Interviewer: The target is UPF0122 protein GXZ77_09330, from Eubacteriales: MPNDKLLKTLLYDFYGDLLTDKQRAYYSLRHNEDLSLAEIAEQAGISRQGVHDILTRAENTLIQTEDKTGLIRRFTQLQKDIDAALEIVAKLEEAVADEPAAQLIRELEDILGRMKG

The starting design is a 94-residue minibinder: SARARLAATMREFYTPEERRRILAVIAAAGDDVEAYVRRAIALFGLGEEDVERLLDIYDLAAPDYGPDEAEALRLIMQSAVLKFIYYERLRRGQ

The two are predicted to dock like this:
Amino acid sequence: MPNDKLLKTLLYDFYGDLLTDKQRAYYSLRHNEDLSLAEIAEQAGISRQGVHDILTRAENTLIQTEDKTGLIRRFTQLQKDIDAALEIVAKLEEAVADEPAAQLIRELEDILGRMKG
Amino acid sequence: SARARLAATMREFYTPEERRRILAVIAAAGDDVEAYVRRAIALFGLGEEDVERLLDIYDLAAPDYGPDEAEALRLIMQSAVLKFIYYERLRRGQ
Repeated sequence: MPNDKLLKTLLYDFYGDLLTDKQRAYYSLRHNEDLSLAEIAEQAGISRQGVHDILTRAENTLIQTEDKTGLIRRFTQLQKDIDAALEIVAKLEEAVADEPAAQLIRELEDILGRMKG
Repeated sequence: SARARLAATMREFYTPEERRRILAVIAAAGDDVEAYVRRAIALFGLGEEDVERLLDIYDLAAPDYGPDEAEALRLIMQSAVLKFIYYERLRRGQ
């Protein structure tokens, strides 16, 4: 699973459209622009608890959406699998001197690189 | 706005030909979110389990929208469904 900071960004990228305008504004200030709760509260003219409540609801909506779809988990697992395959390819490049096999290994590396996107 | 976000999603993720088909689905579904979800999923060859997930997501998000925000919720769902379809196809290699 991604670390907490990366997860918050991915949740917004995949599911942020579900949030109300207010929820998205506060979420973006908090997680994309890195404002503290106090800074958001000052800018918005509400209490820090009010900001926290709005963010908590927004985050819960995004997390529950991922629980239902699994898109982020599956996407990140695919990236991990491609990285593991590329490590195996690197080991094969070290072990293989035969020219026709070396070319096939380079072709496999190219395919895997394209899959990573 | 929700309408601007829908337009941005269509422009960012879909070709002009796909956008024309999506607009036809939107028109055919009217105000019926379930009809929209089913038609959009079918347009891109996804299945009933994805329809069920998207309708569950609609039920999750809807309580944050008041009765006078029905259009906003509909537009938000139209955009969210299109993002879901894009990423699901990308994951499947389509």

Designer: None of these binders has been made or tested, so structures and outcomes alike are predictions.

Interviewer: Can the binder mutations L60→S and D64→W be regarded as beneficial?

Designer: No, they are predicted to be highly detrimental. On binder helix 4, L60 rests against target T61, Q64 and T65, while D64 forms a salt bridge with target R57 and hydrogen-bonds to Q23. The variant has no reliable placement, perhaps because both nonpolar bulk and a matching charge disappear.

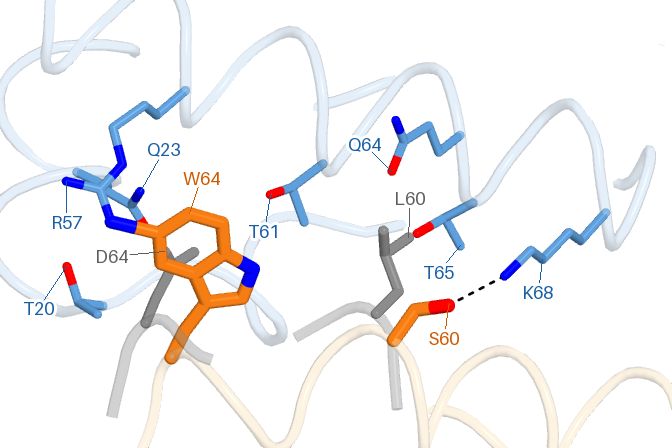
L60→S and D64→W, with old side chains gray, new ones orange, and target residues, including Q23, R57 and T61, blue. Here and below, any dashes link polar atoms that lie close in one sampled model; the description keeps to bonds found in a majority of the models.

Interviewer: In which direction do Y65→L and R91→Q push binding?

Designer: Sharply downward in the prediction, with no dependable complex. The binder's loop residue Y65 hydrogen-bonds to the target backbone at L18 and L19, which a leucine side chain cannot do. The effect of replacing R91, beside target R74, can't be separated out.

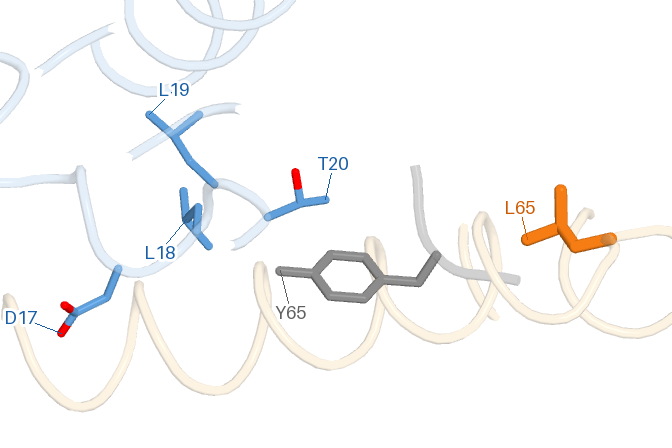
Y65→L, overlaid on the earlier pose, with target L18, L19 and T20.

Interviewer: How does R53→E with I57→Q stack up against the current lead?

Designer: Far behind, as modelled, and its placement is uncertain. Glutamate might suit nearby target R74, but glutamine puts a polar group where binder I57 meets target L18, T65 and T69, a plausible cost.

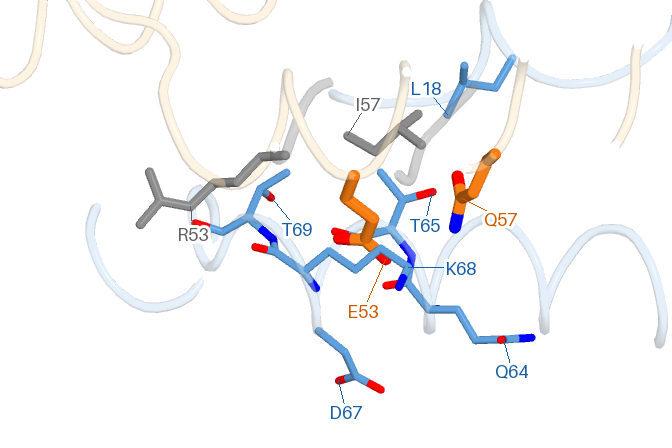
R53→E and I57→Q, overlaid on the earlier pose, with target L18, T65 and K68.

Interviewer: Would I57→Q with Y65→P outcompete the current lead?

Designer: No, it is expected to lose heavily. No trustworthy pose emerges, but the pair gives up both the binder's nonpolar contact at 57 and the tyrosine that bonds to the target backbone.

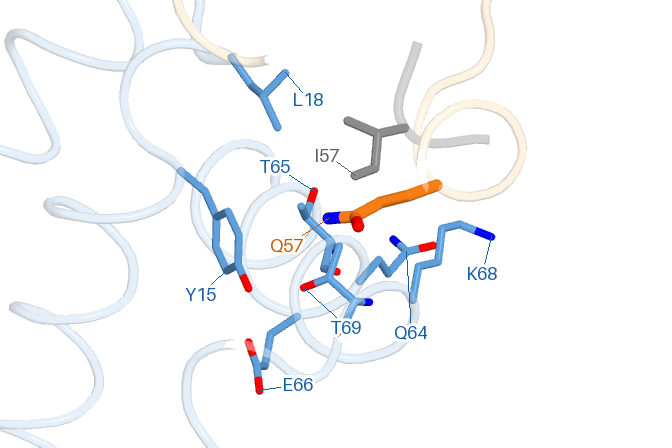
I57→Q, overlaid on the earlier pose, with target L18, T65 and T69.

Interviewer: Is R53→Q alone beneficial?

Designer: No, it is predicted to be inconsequential. This helix 4 position sheds a positive charge near target R74 and gains a hydrogen bond to target K68's backbone. Binder L60 loses some packing, possibly offsetting that, and the start remains the lead.

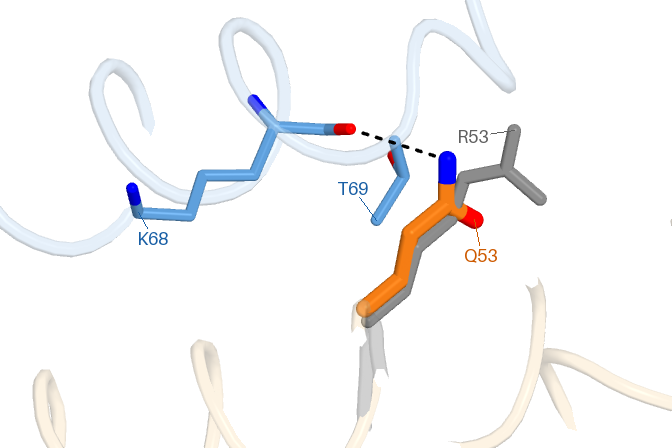
R53→Q with target K68 and T69.

Interviewer: Which way do D56→A and D64→S move binding?

Designer: Steeply downward, by prediction. Alanine keeps D56's contact with target K68, but serine only grazes target T20 and Q23. The lost salt bridge to target R57 and hydrogen bond to Q23 seem the likelier cause.

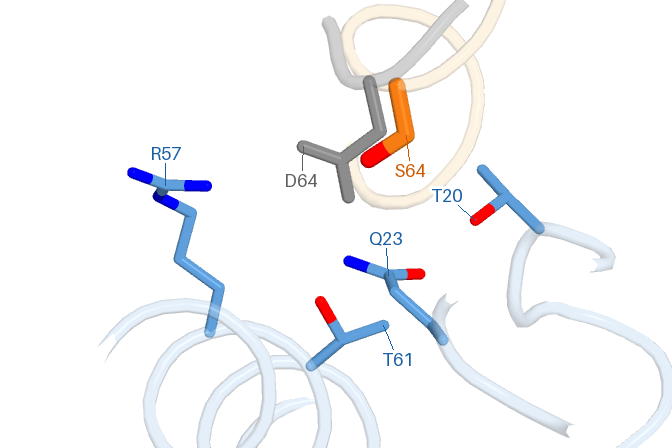
D64→S with target T20, Q23 and R57.

Interviewer: Where does L60→T with Y65→L stand against the current lead?

Designer: Far behind in predicted binding, without a settled pose. Threonine offers less nonpolar surface to the target helix around T61, and leucine lacks tyrosine's hydroxyl. Either could matter.

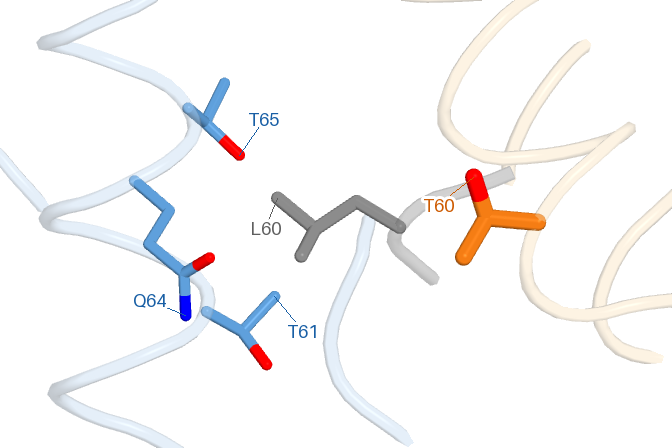
L60→T, overlaid on the earlier pose, with target T61, Q64 and T65.

Interviewer: Would R5→G with K83→M beat the current lead to the target?

Designer: No, it is predicted to lose badly. Binder R5, on helix 1, pairs with target D21, and K83, on helix 5, with target D17. Neither replacement keeps a lasting contact, suggesting that this acidic stretch favors positive partners.

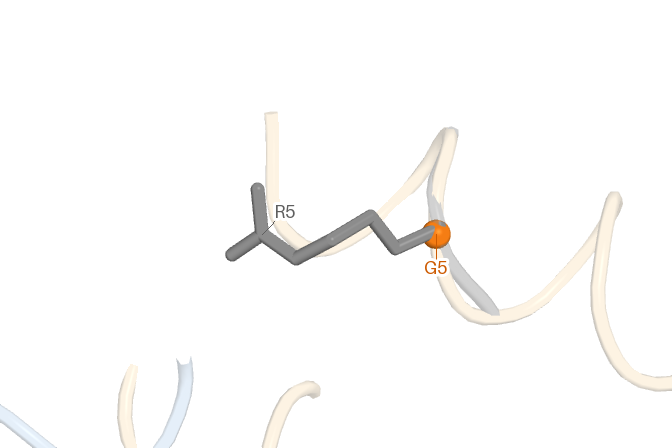
R5→G, with the old binder overlaid on the new pose and no target residue close enough to draw.

Interviewer: Does F84→L help engage the target?

Designer: Yes, it is predicted to help, and it becomes the current lead. On binder helix 5, phenylalanine lies against target T69 and L71, whereas leucine meets target Y15. The smaller side chain may fit this nonpolar patch more comfortably.

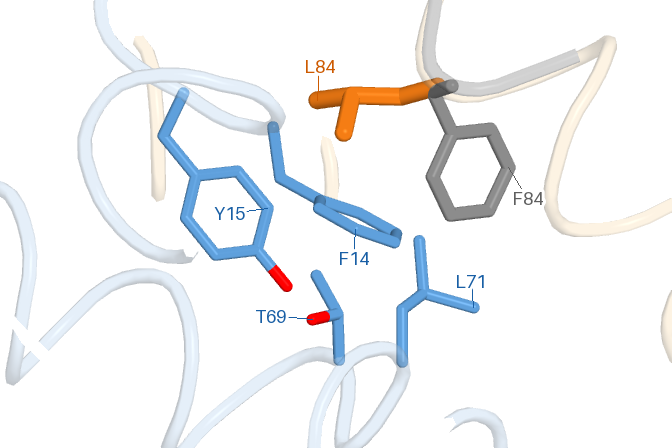
F84→L with target Y15, T69 and L71.

Interviewer: From there, where does L84→I push binding?

Designer: Nowhere, as computed. Isoleucine touches target Y15 just as leucine does, so the branching seems unimportant. Leucine stays.

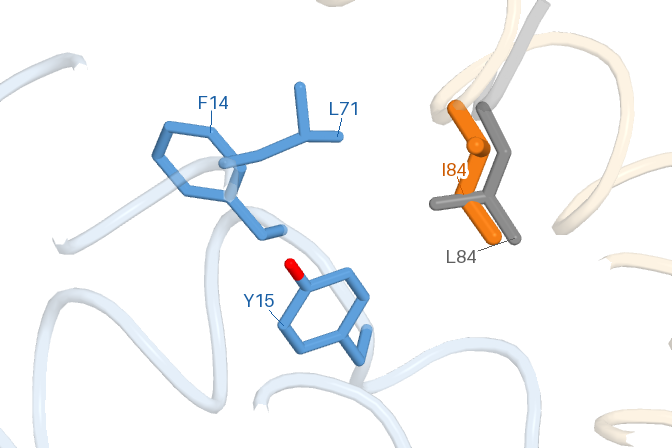
L84→I with target F14, Y15 and L71.

Interviewer: How does A80→F with R91→F compare with the current lead?

Designer: It is predicted to be ahead, and both helix 5 mutations carry forward. Alanine touches only target L18, while F80 also reaches Y15. F91 replaces a positive charge beside target R74 with a ring against target L71, R74 and F75. Added nonpolar contact and reduced repulsion could both contribute, but neither mutation can be credited alone.

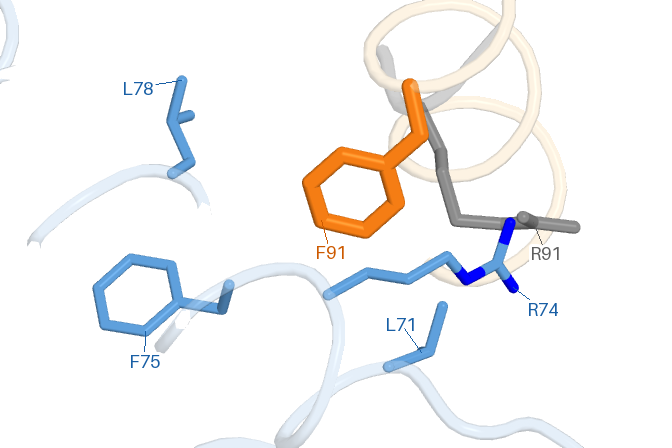
R91→F with target L71, R74 and F75.

Interviewer: Would I57→S outcompete this new lead?

Designer: No, it is expected to lose by a wide margin. Isoleucine nestles against target L18, T65 and K68, while serine loses L18 and merely brushes the rest. As a lone mutation, it is the clearest sign that binder position 57 needs nonpolar bulk.

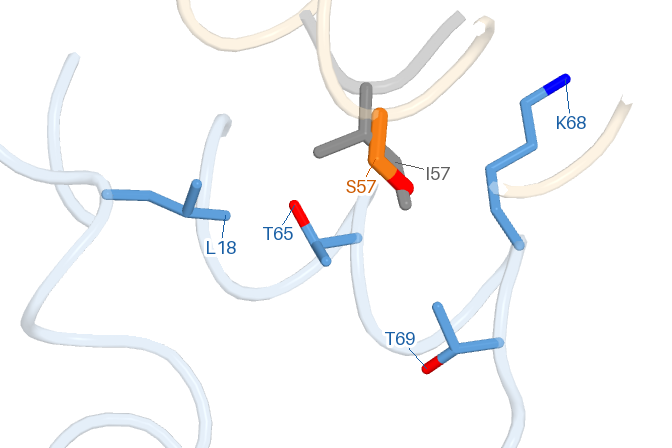
I57→S with target L18, T65 and K68.

Interviewer: Can D64→V with K83→R be called beneficial?

Designer: No, the modelled effect is detrimental. Valine touches target T20 and R57 but forms neither of aspartate's polar links. Arginine keeps the salt bridge to target D17, yet loses lysine's hydrogen bonds to the target backbone at D13 and F14. Both losses may count.

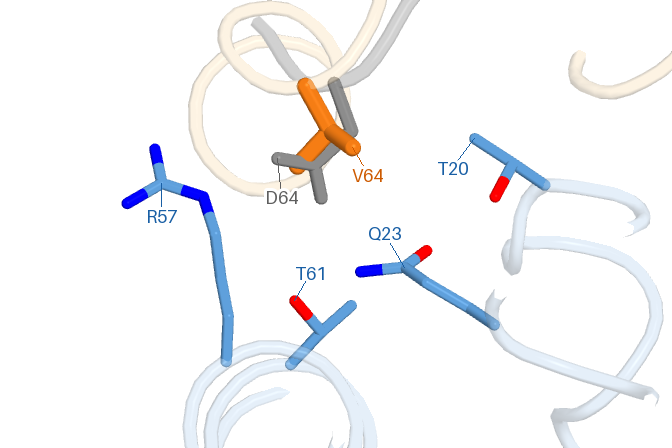
D64→V with target T20, Q23 and R57.

Interviewer: In which direction do R53→H and I76→H take binding?

Designer: Predicted binding stays put, so neither is kept. H53 hardly reaches target K68. On binder helix 5, H76 exchanges isoleucine's contact with target L18 for contact with T20 and a hydrogen bond to L19's backbone, possibly an even trade.

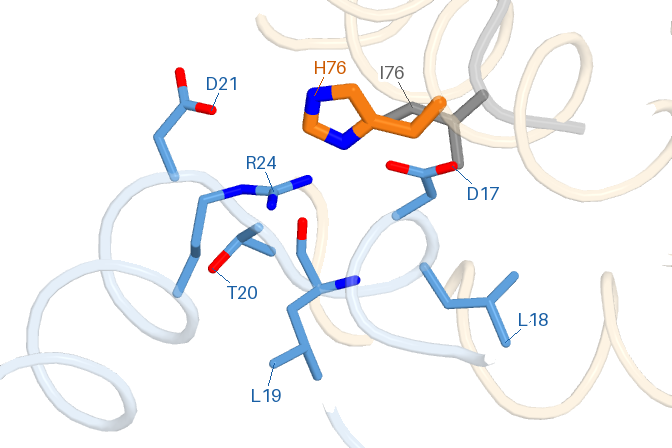
I76→H with target L18, L19 and T20.

Interviewer: How does F80→M stack up?

Designer: Roughly level in the prediction, and phenylalanine stays. Methionine covers the same target residues, Y15 and L18, and adds D17, so an aromatic ring appears unnecessary here.

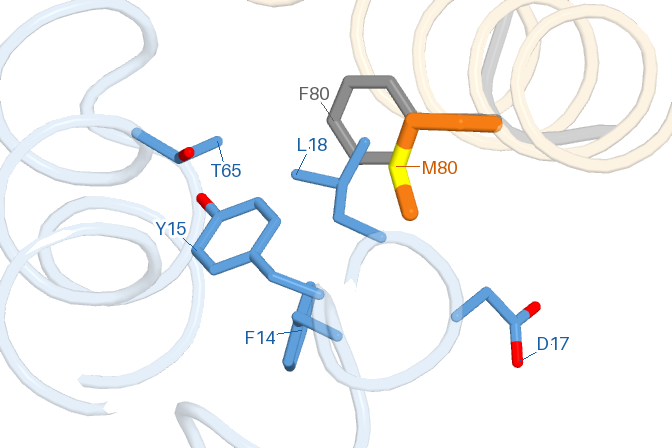
F80→M with target Y15, D17 and L18.

Interviewer: Would I57→S with Y65→I win out over the current lead?

Designer: No, it is predicted to fall far short, with no convincing placement. Serine at binder position 57 is already costly alone, so any further cost from losing tyrosine's hydrogen bonds is unclear.

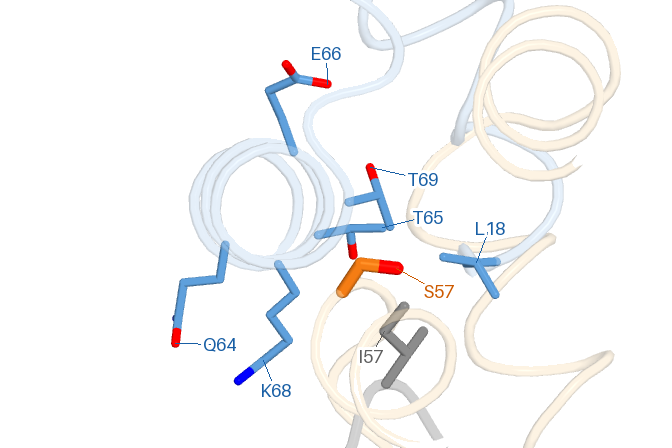
I57→S, overlaid on the earlier pose, with target L18, T65 and K68.

Interviewer: Are L60→W and E88→K beneficial together?

Designer: No, they are computed to be detrimental. Tryptophan keeps leucine's contacts and adds others, including target N60 and a hydrogen bond to T61. On binder helix 5, however, lysine turns a salt bridge with target R74 into a meeting of like charges. That may outweigh the added contacts, or tryptophan itself may fit poorly.

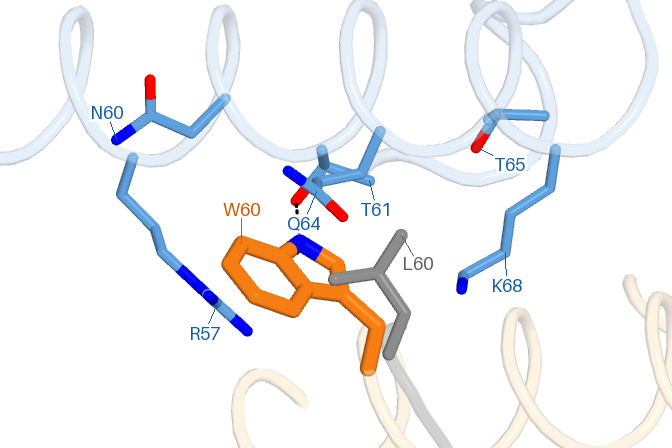
L60→W with target R57, N60, T61 and Q64.

Interviewer: Which way does I41→V push binding?

Designer: Neither way, by prediction, so isoleucine stays. At this position on binder helix 3, neither side chain is in sustained contact with the target.

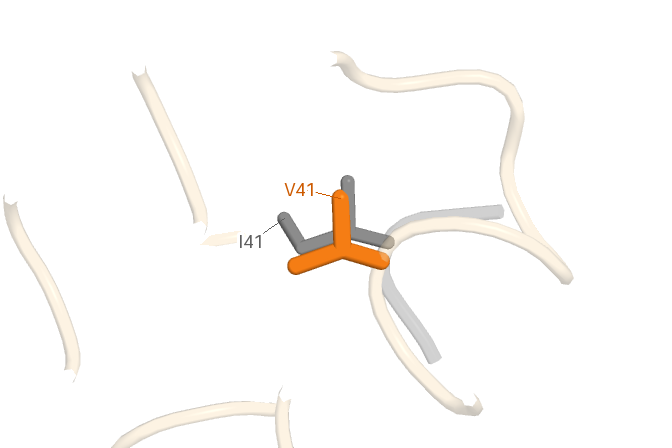
I41→V, with no target residue close enough to draw.

Interviewer: Which design comes out best overall?

Designer: The one carrying A80→F, F84→L and R91→F, predicted to bind far better than the start, with a confidently modelled interface: SARARLAATMREFYTPEERRRILAVIAAAGDDVEAYVRRAIALFGLGEEDVERLLDIYDLAAPDYGPDEAEALRLIMQSFVLKLIYYERLFRGQ

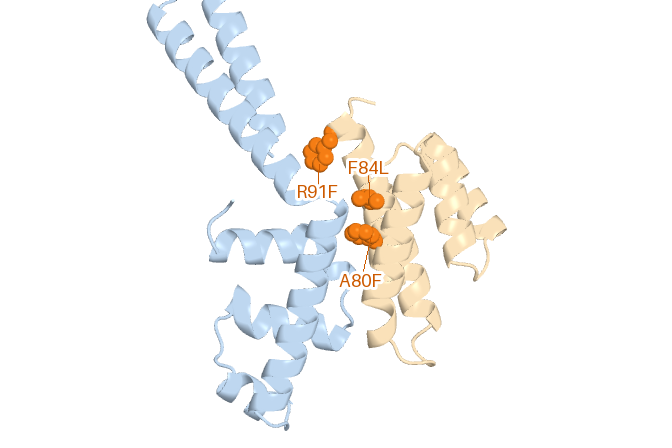
The final complex, with the target pale blue, the binder pale orange, and side chains that differ from the start as orange spheres.

Interviewer: What does this target want from a binder?

Designer: The predictions favor nonpolar side chains over target Y15, L18, L71 and F75. On the binder, that means isoleucine at 57, phenylalanine or methionine at 80, leucine or isoleucine at 84, and phenylalanine at 91, though the gain at 80 and 91 is only seen jointly.

Around these, they favor matched polar partners: binder D64 for target R57 and Q23, binder K83 for target D17, binder E88 for target R74, and binder Y65 for the target backbone at L18 and L19. Binder R5 and L60 also look worth keeping. All of this rests on paired mutations, so each position's share is less certain.

Binder positions 41, 53 and 76 tolerate some change. The predictions argue against a small or polar residue at 57 and, more tentatively, against removing the acid at 64, replacing the tyrosine at 65, or pointing a positive charge from 88 at target R74.